# A nanobody interface with bacterial single-stranded DNA-binding protein

The starting design is a nanobody that lies across the strands and adjoining loops of its target, a bacterial single-stranded DNA-binding protein.

Target sequence: MAFSLNKIMLIGNLGQDAETRFTTNNVSVTNFSVATTHSYKGKDGNWVNETTWHNCVSFNLSDYFKDALKKGKKFYVEGRLTKRDYTDKEGIKRYSTDVFVEKLIPLESSGGADSNYSQENSDSASNPVADDDDLPF

Starting design: EVQLVESGGGLVQPGGSLRLSCAASGFTSGYDIESWVRQAPGKGLEWVATIIESIGSIDYVDSVKGRFTISRDNAKKSLYLQMNSLRAEDTAVYYCAKSDPFRDDSESRGQGTLVTVSS

In silico complex, binder last:
């Protein structure tokens, strides 16, 4: 019999705070999006940045992670990739590529004052995006 | 969207058994959270059981643990609730519900099936 592997591994930054909802099924569902950026020099000599947004869901996530999954924070995300289609309430067929999260690791434990920065941040978009372009990963 | 129809309810004596079925029609892909909820006369909705096959999770409200079993048949696109050792307090309208964990407005729920446990 054939074996298969379905694994996606991402390092990137959250675009917005994660959103947690409780269903009528008494399940905690946490949704967030992670941005990864691929940079290369195009044919014309100009740098091209290609950002991919990854839709992620986790079930019954601990309060620690719910509090840690904030806009701009960097995470390692590991999980299973799914490709789905559905018909929305307007009857339009939609397509999505989504990640069922299996493992999360916050990557911004260095610096020591991240808990304080959430009070003083001015929503600087330059920190994660510009630095991500220069990362070896 | 998905459409859900419950069946299998009825009148049963205490200690008896019933098996509820929930048939899904329409597009069911992505509805990974599948549950049974119930509403007793004059009361609000109470969650009973949930299965999330994609992560291997099955859970029950404490009052039904050991008596009820939630299960699925992927080929028939059906959700089941096997109810054993029924008690008077299990009398309720039982609903199946399905939702897509990636869409917060995706919950679908059937019209329900009545279970009456009476001596």
């Amino acid at each position: 019999m054939a074996f298969s592997l379905n694994k996606i591994m991402l390092i990137g930054n959250l675009g917005q705070d994660a959103e947690t909802r409780f269903t009528t099924n008494n399940v905690s569902v946490t949704n967030f999006s992670v941005a990864t950026t691929h940079s290369y020099k195009g044919k014309d000599g100009n740098w091209v940045n290609e950002t991919t947004w990854h839709n992620c869901v986790s079930f019954n996530l601990s309060d620690y992670f719910k509090d840690a999954l904030k806009k701009g924070k960097k995470f390692y995300v590991e999980g299973r990739l799914t490709k789905r289609d559905y018909t929305d309430k307007e009857g339009i067929k939609r397509y999505s590529t989504d990640v069922f999260v299996e493992k999360l690791i916050p990557l911004e434990s260095s610096g020591g004052a991240d808990s304080n920065y959430s009070q003083e941040n001015s929503d600087s978009a330059s920190n994660p995006v510009a630095d991500d372009d220069d990362l070896p990963f | 969207e998905v459409q859900l129809v419950e069946s299998g309810g009825g009148l049963v004596q205490p200690g008896g058994s019933l098996r509820l079925s929930c048939a899904a029609s329409g597009f069911t892909s992505g509805y990974d959270i599948e549950s049974w909820v119930r509403q007793a006369p004059g009361k609000g909705l109470e969650w009973v059981a949930t299965i999330i096959e994609s992560i291997g999770s099955i859970d029950y409200v404490d009052s039904v643990k050991g008596r009820f079993t939630i299960s699925r048949d992927n080929a028939k696109k059906s959700l089941y609730l096997q109810m054993n050792s029924l008690r008077a307090e299990d009398t309720a309208v039982y609903y199946c519900a399905k939702s897509d964990p990636f869409r917060d407005d995706s919950e679908s729920r059937g019209q329900g099936t009545l279970v009456t446990v009476s001596s």

Numbering runs sequentially along each chain and follows no antibody scheme. From the binder's CDR3, P101 and F102 rest on the target strands around V57 and F100, while D100 pairs with target R84. Binder I33 in CDR1 and I52 and I55 in CDR2 gather around target F59. To one side, binder S35, W47 and T50 hydrogen bond to the target loop at N25; elsewhere, binder F27 and R103 meet target Y86.

All structures and effects described here come from computation, not from laboratory measurement. Each round is compared with the working design, the best variant up to that point.

## CDR3 and the loop at target T24 and N25

Round 1 substitutes E to S at position 107, a CDR3 site whose glutamate lies against target T24 and hydrogen bonds to it. Predicted affinity is essentially unchanged, and the working design stays as it is. The serine makes no stable contact, which suggests that the bond to T24 contributes little.

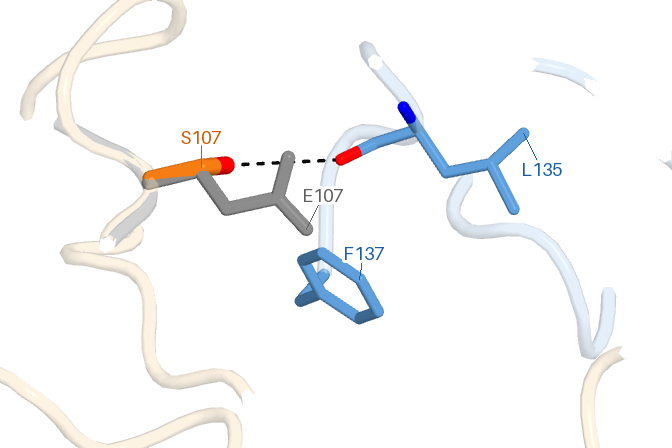
E to S at position 107 near target L135 and F137, with the earlier binder overlaid on the new pose, the old side chain in gray, the new in orange and target residues in blue. Throughout, dashed lines are the polar contacts of just the one model drawn; only those that persist from model to model count as bonds in the text.

Round 2 tries P to F at position 101. This CDR3 proline packs against target V57, F59 and F100, and its backbone hydrogen bonds to target R21 and N31. The predicted effect is negative. The variant cannot be placed reliably, but a phenyl ring may be too bulky where the backbone approaches the target so closely.

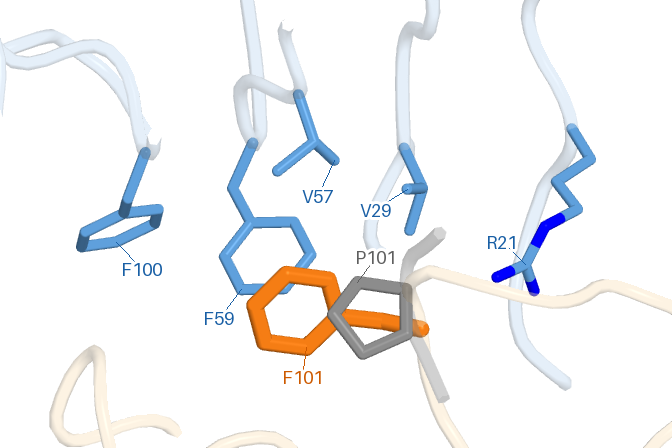
P to F at position 101, with target R21, V57, F59 and F100.

In round 3, E to T at position 107 again replaces the partner of target T24. The predicted effect is neutral, and glutamate is retained. The pose shifts and the threonine touches target D134, so the T24 contact again appears dispensable.

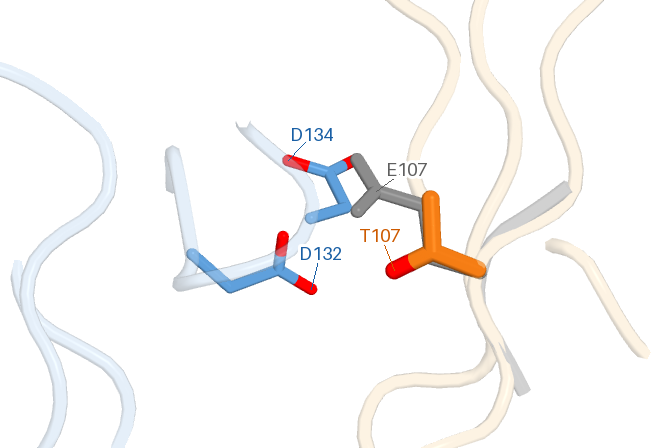
E to T at position 107 near target D132 and D134, with the earlier binder overlaid on the new pose.

Round 4 introduces P to H at position 101, where proline rests on target V57, F59 and F100. Predicted affinity falls. No dependable pose emerges; plausibly histidine is too large and polar for this hydrophobic site.

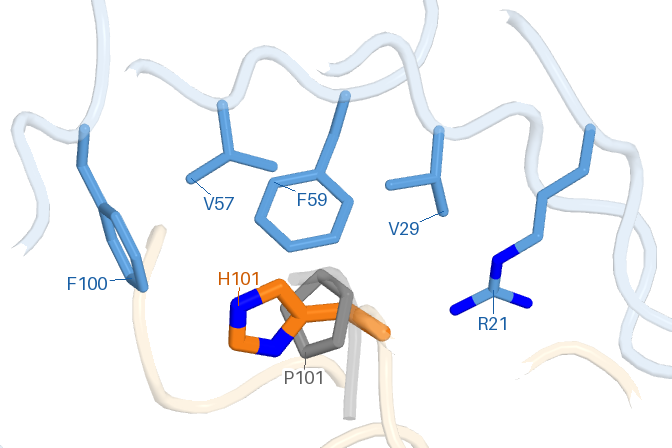
P to H at position 101, with target R21, V57, F59 and F100.

Round 5 makes the CDR2 substitution T to A at position 50, removing a hydroxyl from a residue that hydrogen bonds to the backbone of target N25. Predicted affinity holds level, and the substitution is not adopted. Alanine still packs against N25, so simple contact seems to serve about as well as the hydrogen bond.

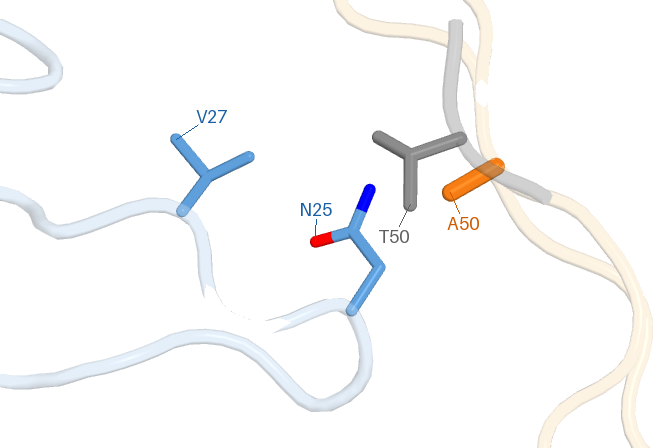
T to A at position 50, with target N25 and V27.

Round 6 tests R to S at position 103, where the CDR3 arginine lies against target Y86. The variant is predicted to bind more weakly. Its placement is uncertain, though serine is probably too short to cover the tyrosine as arginine does.

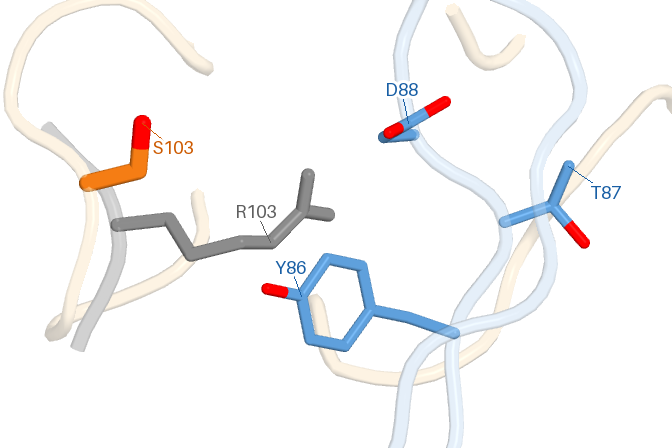
R to S at position 103, with target Y86, T87 and D88.

## The strand surface around target V57 and F59

Round 7 combines I to H at position 33 with F to W at position 102. The isoleucine touches target F59, and the phenylalanine sits among target C56, V57, R84, D98, V99 and F100. Predicted affinity falls. The variant has no well-defined pose, and either added polarity at 33 or added bulk at 102 could be responsible.

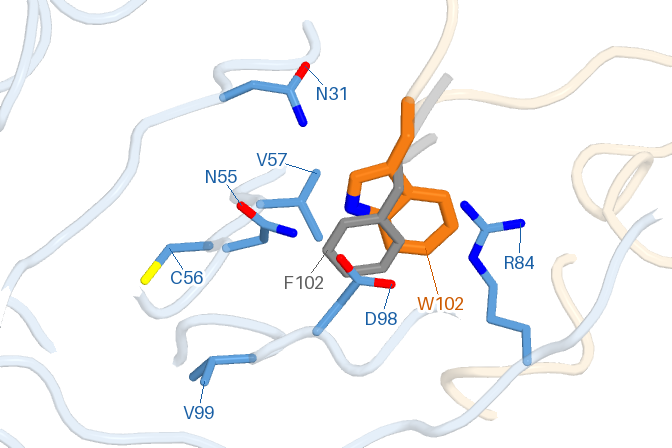
F to W at position 102, with target C56, V57, R84 and D98.

Round 8 alters the same contacts with target F59 and the V57 patch, using I to N at position 33 and F to H at position 102. The predicted effect is strongly negative. New contacts cannot be assigned, but both substitutions put polar groups in place of hydrophobic ones, and burying these without partners would be costly.

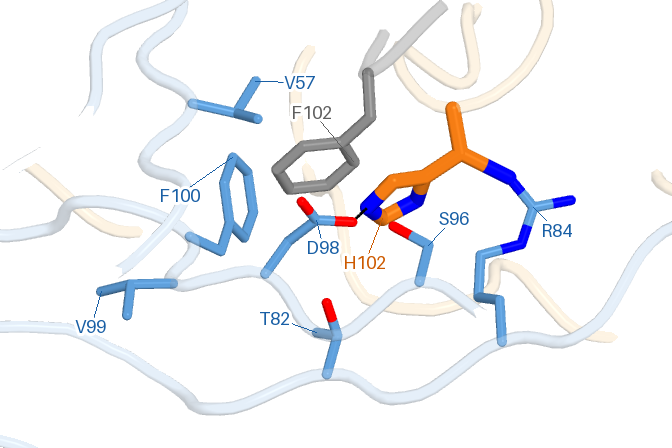
F to H at position 102, with target V57, R84, D98 and F100.

Round 9 isolates I to N at position 33, beside target F59. This variant is predicted to bind more weakly than the working design, and its pose is unresolved. F59 therefore seems to prefer a hydrophobic neighbor, and the larger loss in round 8 suggests a further cost from histidine at 102.

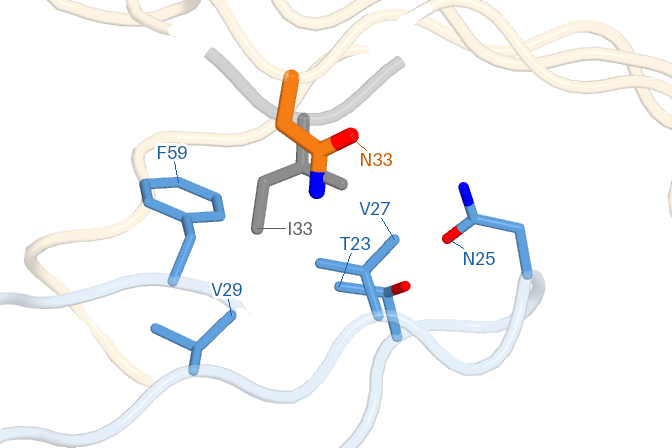
I to N at position 33, with target T23, V27, V29 and F59.

## CDR3 between target R21 and Y86

Round 10 substitutes P to D at position 101, replacing the ring that meets target V57, F59 and F100. Predicted affinity falls, and no trustworthy pose results. Although target R21 is close, its charge may not compensate for placing a carboxylate on a nonpolar surface and loosening the loop.

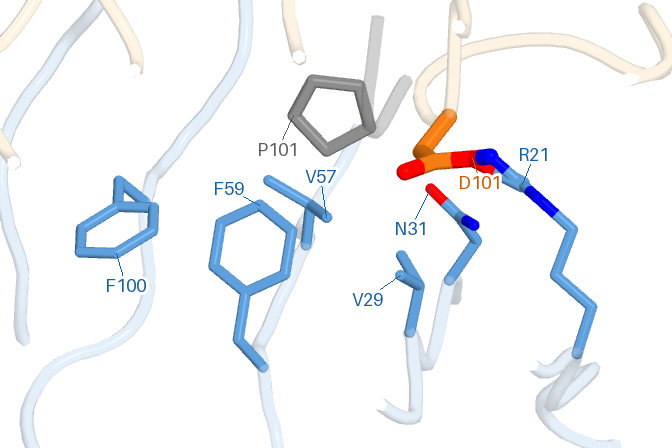
P to D at position 101, with target R21, N31, V57 and F59.

Round 11 pairs P to W at position 101 with R to W at position 103, changing the residues that contact the target's V57 patch and Y86, respectively. The predicted effect is negative. The binding geometry is unclear; losing proline could suffice, so tryptophan at 103 cannot be judged separately.

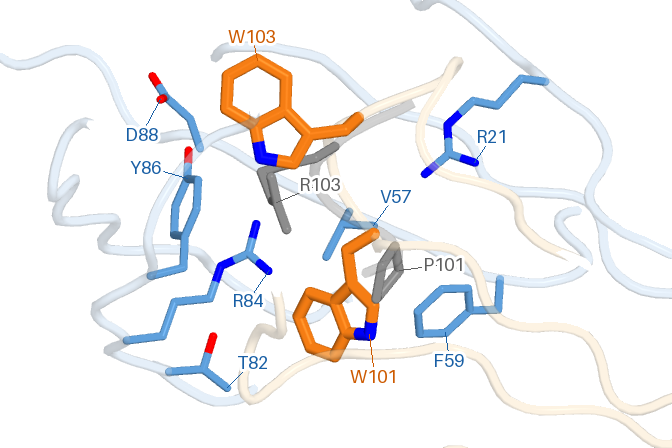
P to W at position 101 and R to W at position 103, with target V57, F59, R84 and Y86.

Round 12 tries D to S at position 100. The aspartate forms a salt bridge with target R84 and a backbone hydrogen bond to target R21. Predicted affinity stays about the same, and aspartate is kept. Serine preserves the backbone bond but not the salt bridge, and binder R103 leaves target Y86. Binder D104 also ceases to sit near the like charge of target E19, a relief that may offset these losses.

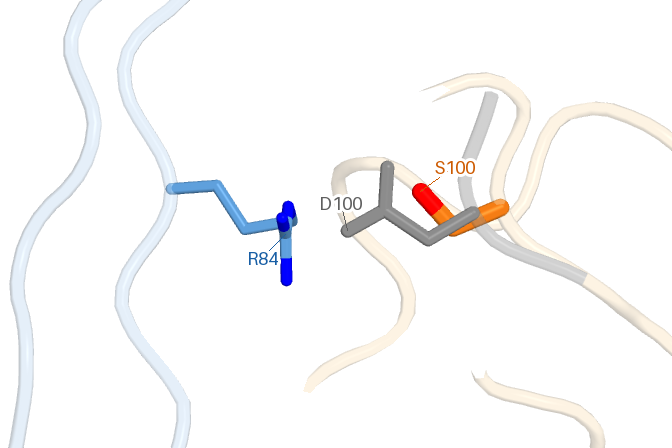
D to S at position 100, with target R84.

In round 13, P to Q at position 101 changes the residue whose backbone bonds to target R21 and N31. The variant is predicted to bind more weakly and cannot be positioned with confidence. Since a flexible, neutral side chain fares like the aromatic and acidic ones, proline's compact shape and backbone restraint are probably what matter.

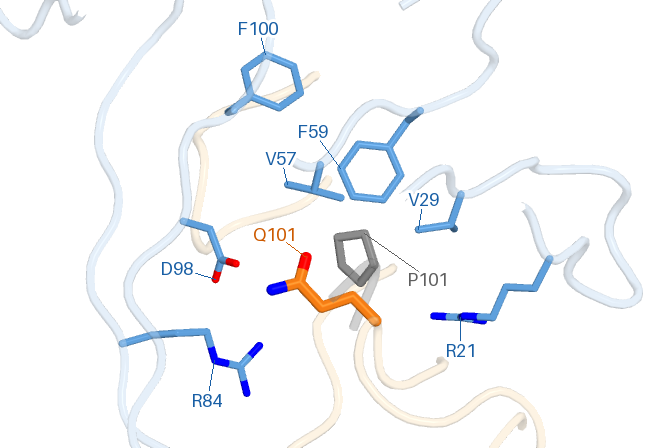
P to Q at position 101, with target R21, V57, F59 and F100.

Round 14 joins G to A at position 30, a CDR1 site that only grazes target R84, with P to R at position 101, on the target's V57 patch. Predicted affinity falls. There is no reliable pose to interpret, but the result matches the other proline replacements and leaves the alanine's own effect unknown.

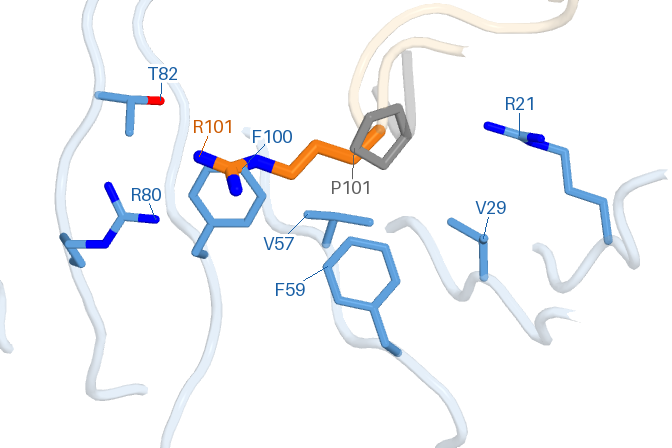
P to R at position 101, overlaid on the earlier design's pose, with target R21, V57, F59 and F100.

## The surface around target R80 and F100

Round 15, still built on the starting design, substitutes S to A at position 54. This CDR2 serine only brushes target F59, R80 and F100. Predicted affinity rises sharply, and the variant becomes the working design. The alanine has no persistent contact of its own, but the pose shifts. Binder Y31 now hydrogen bonds to target R80 and packs against target F100, binder F27 reaches target R84, and binder D100 loses its backbone bond to target R21. The benefit thus seems indirect: removing a hydroxyl beside aromatic rings may let CDR1 settle more closely.

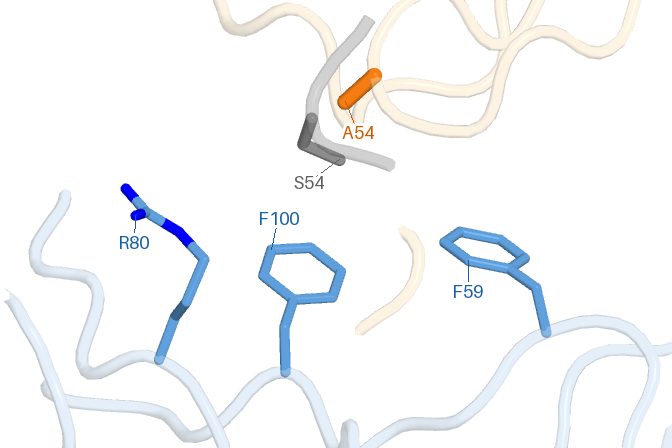
S to A at position 54, with target F59, R80 and F100.

Round 16 keeps A54 and adds Y to I at position 31 and F to M at position 102. The tyrosine engages target R80 and F100, while the phenylalanine contacts target C56, V57, D98, V99 and F100. The predicted effect is positive, and both substitutions enter the working design. Isoleucine gives up the R80 bond but stays on target F100, which binder A54 now touches too. Methionine lies along target N55, C56, V57 and D98. These nonaromatic, hydrophobic side chains may fit the strands more snugly, although neither can be credited alone.

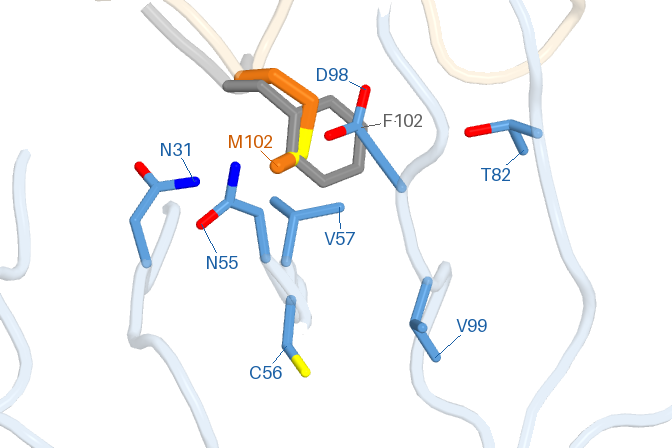
F to M at position 102, with target N55, C56, V57 and D98.

## What the target asks of a binder

The best design overall carries I31, A54 and M102, and is predicted to bind far more tightly than the starting design.

Final design: EVQLVESGGGLVQPGGSLRLSCAASGFTSGIDIESWVRQAPGKGLEWVATIIEAIGSIDYVDSVKGRFTISRDNAKKSLYLQMNSLRAEDTAVYYCAKSDPMRDDSESRGQGTLVTVSS

Its interface is modelled with confidence. Binder D32 and D100 form salt bridges with target R84. Binder R103 rests on target Y86, hydrogen bonds to target S96 and pairs with target D98, despite lying near the like charge of R84.

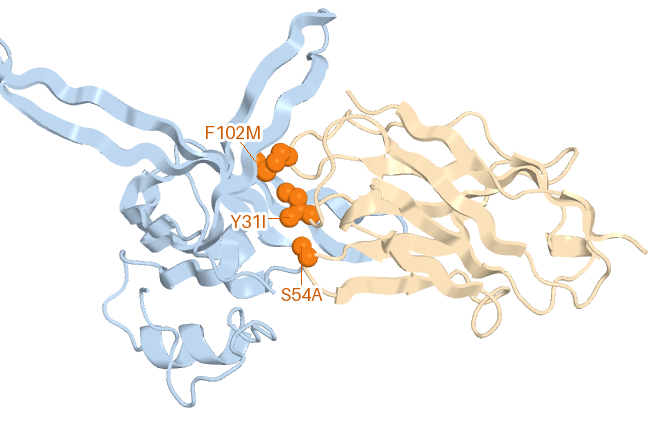
The whole final complex, with the target in pale blue, the binder in pale orange and side chains that differ from the start as orange spheres.

The predictions favor a binder that covers target V57, F59 and F100 with hydrophobic side chains. In CDR3 they favor proline at 101, with its backbone bonded to target R21 and N31, and a long side chain such as arginine at 103. Around this loop they favor isoleucine at 33, alanine over serine at 54, and isoleucine at 31 together with methionine at 102. Binder positions 50, 100 and 107 tolerate the small residues tried, without predicted gain. The changes to avoid are replacing proline 101, shortening 103 to serine, and placing polar side chains at 33 or, probably, 102.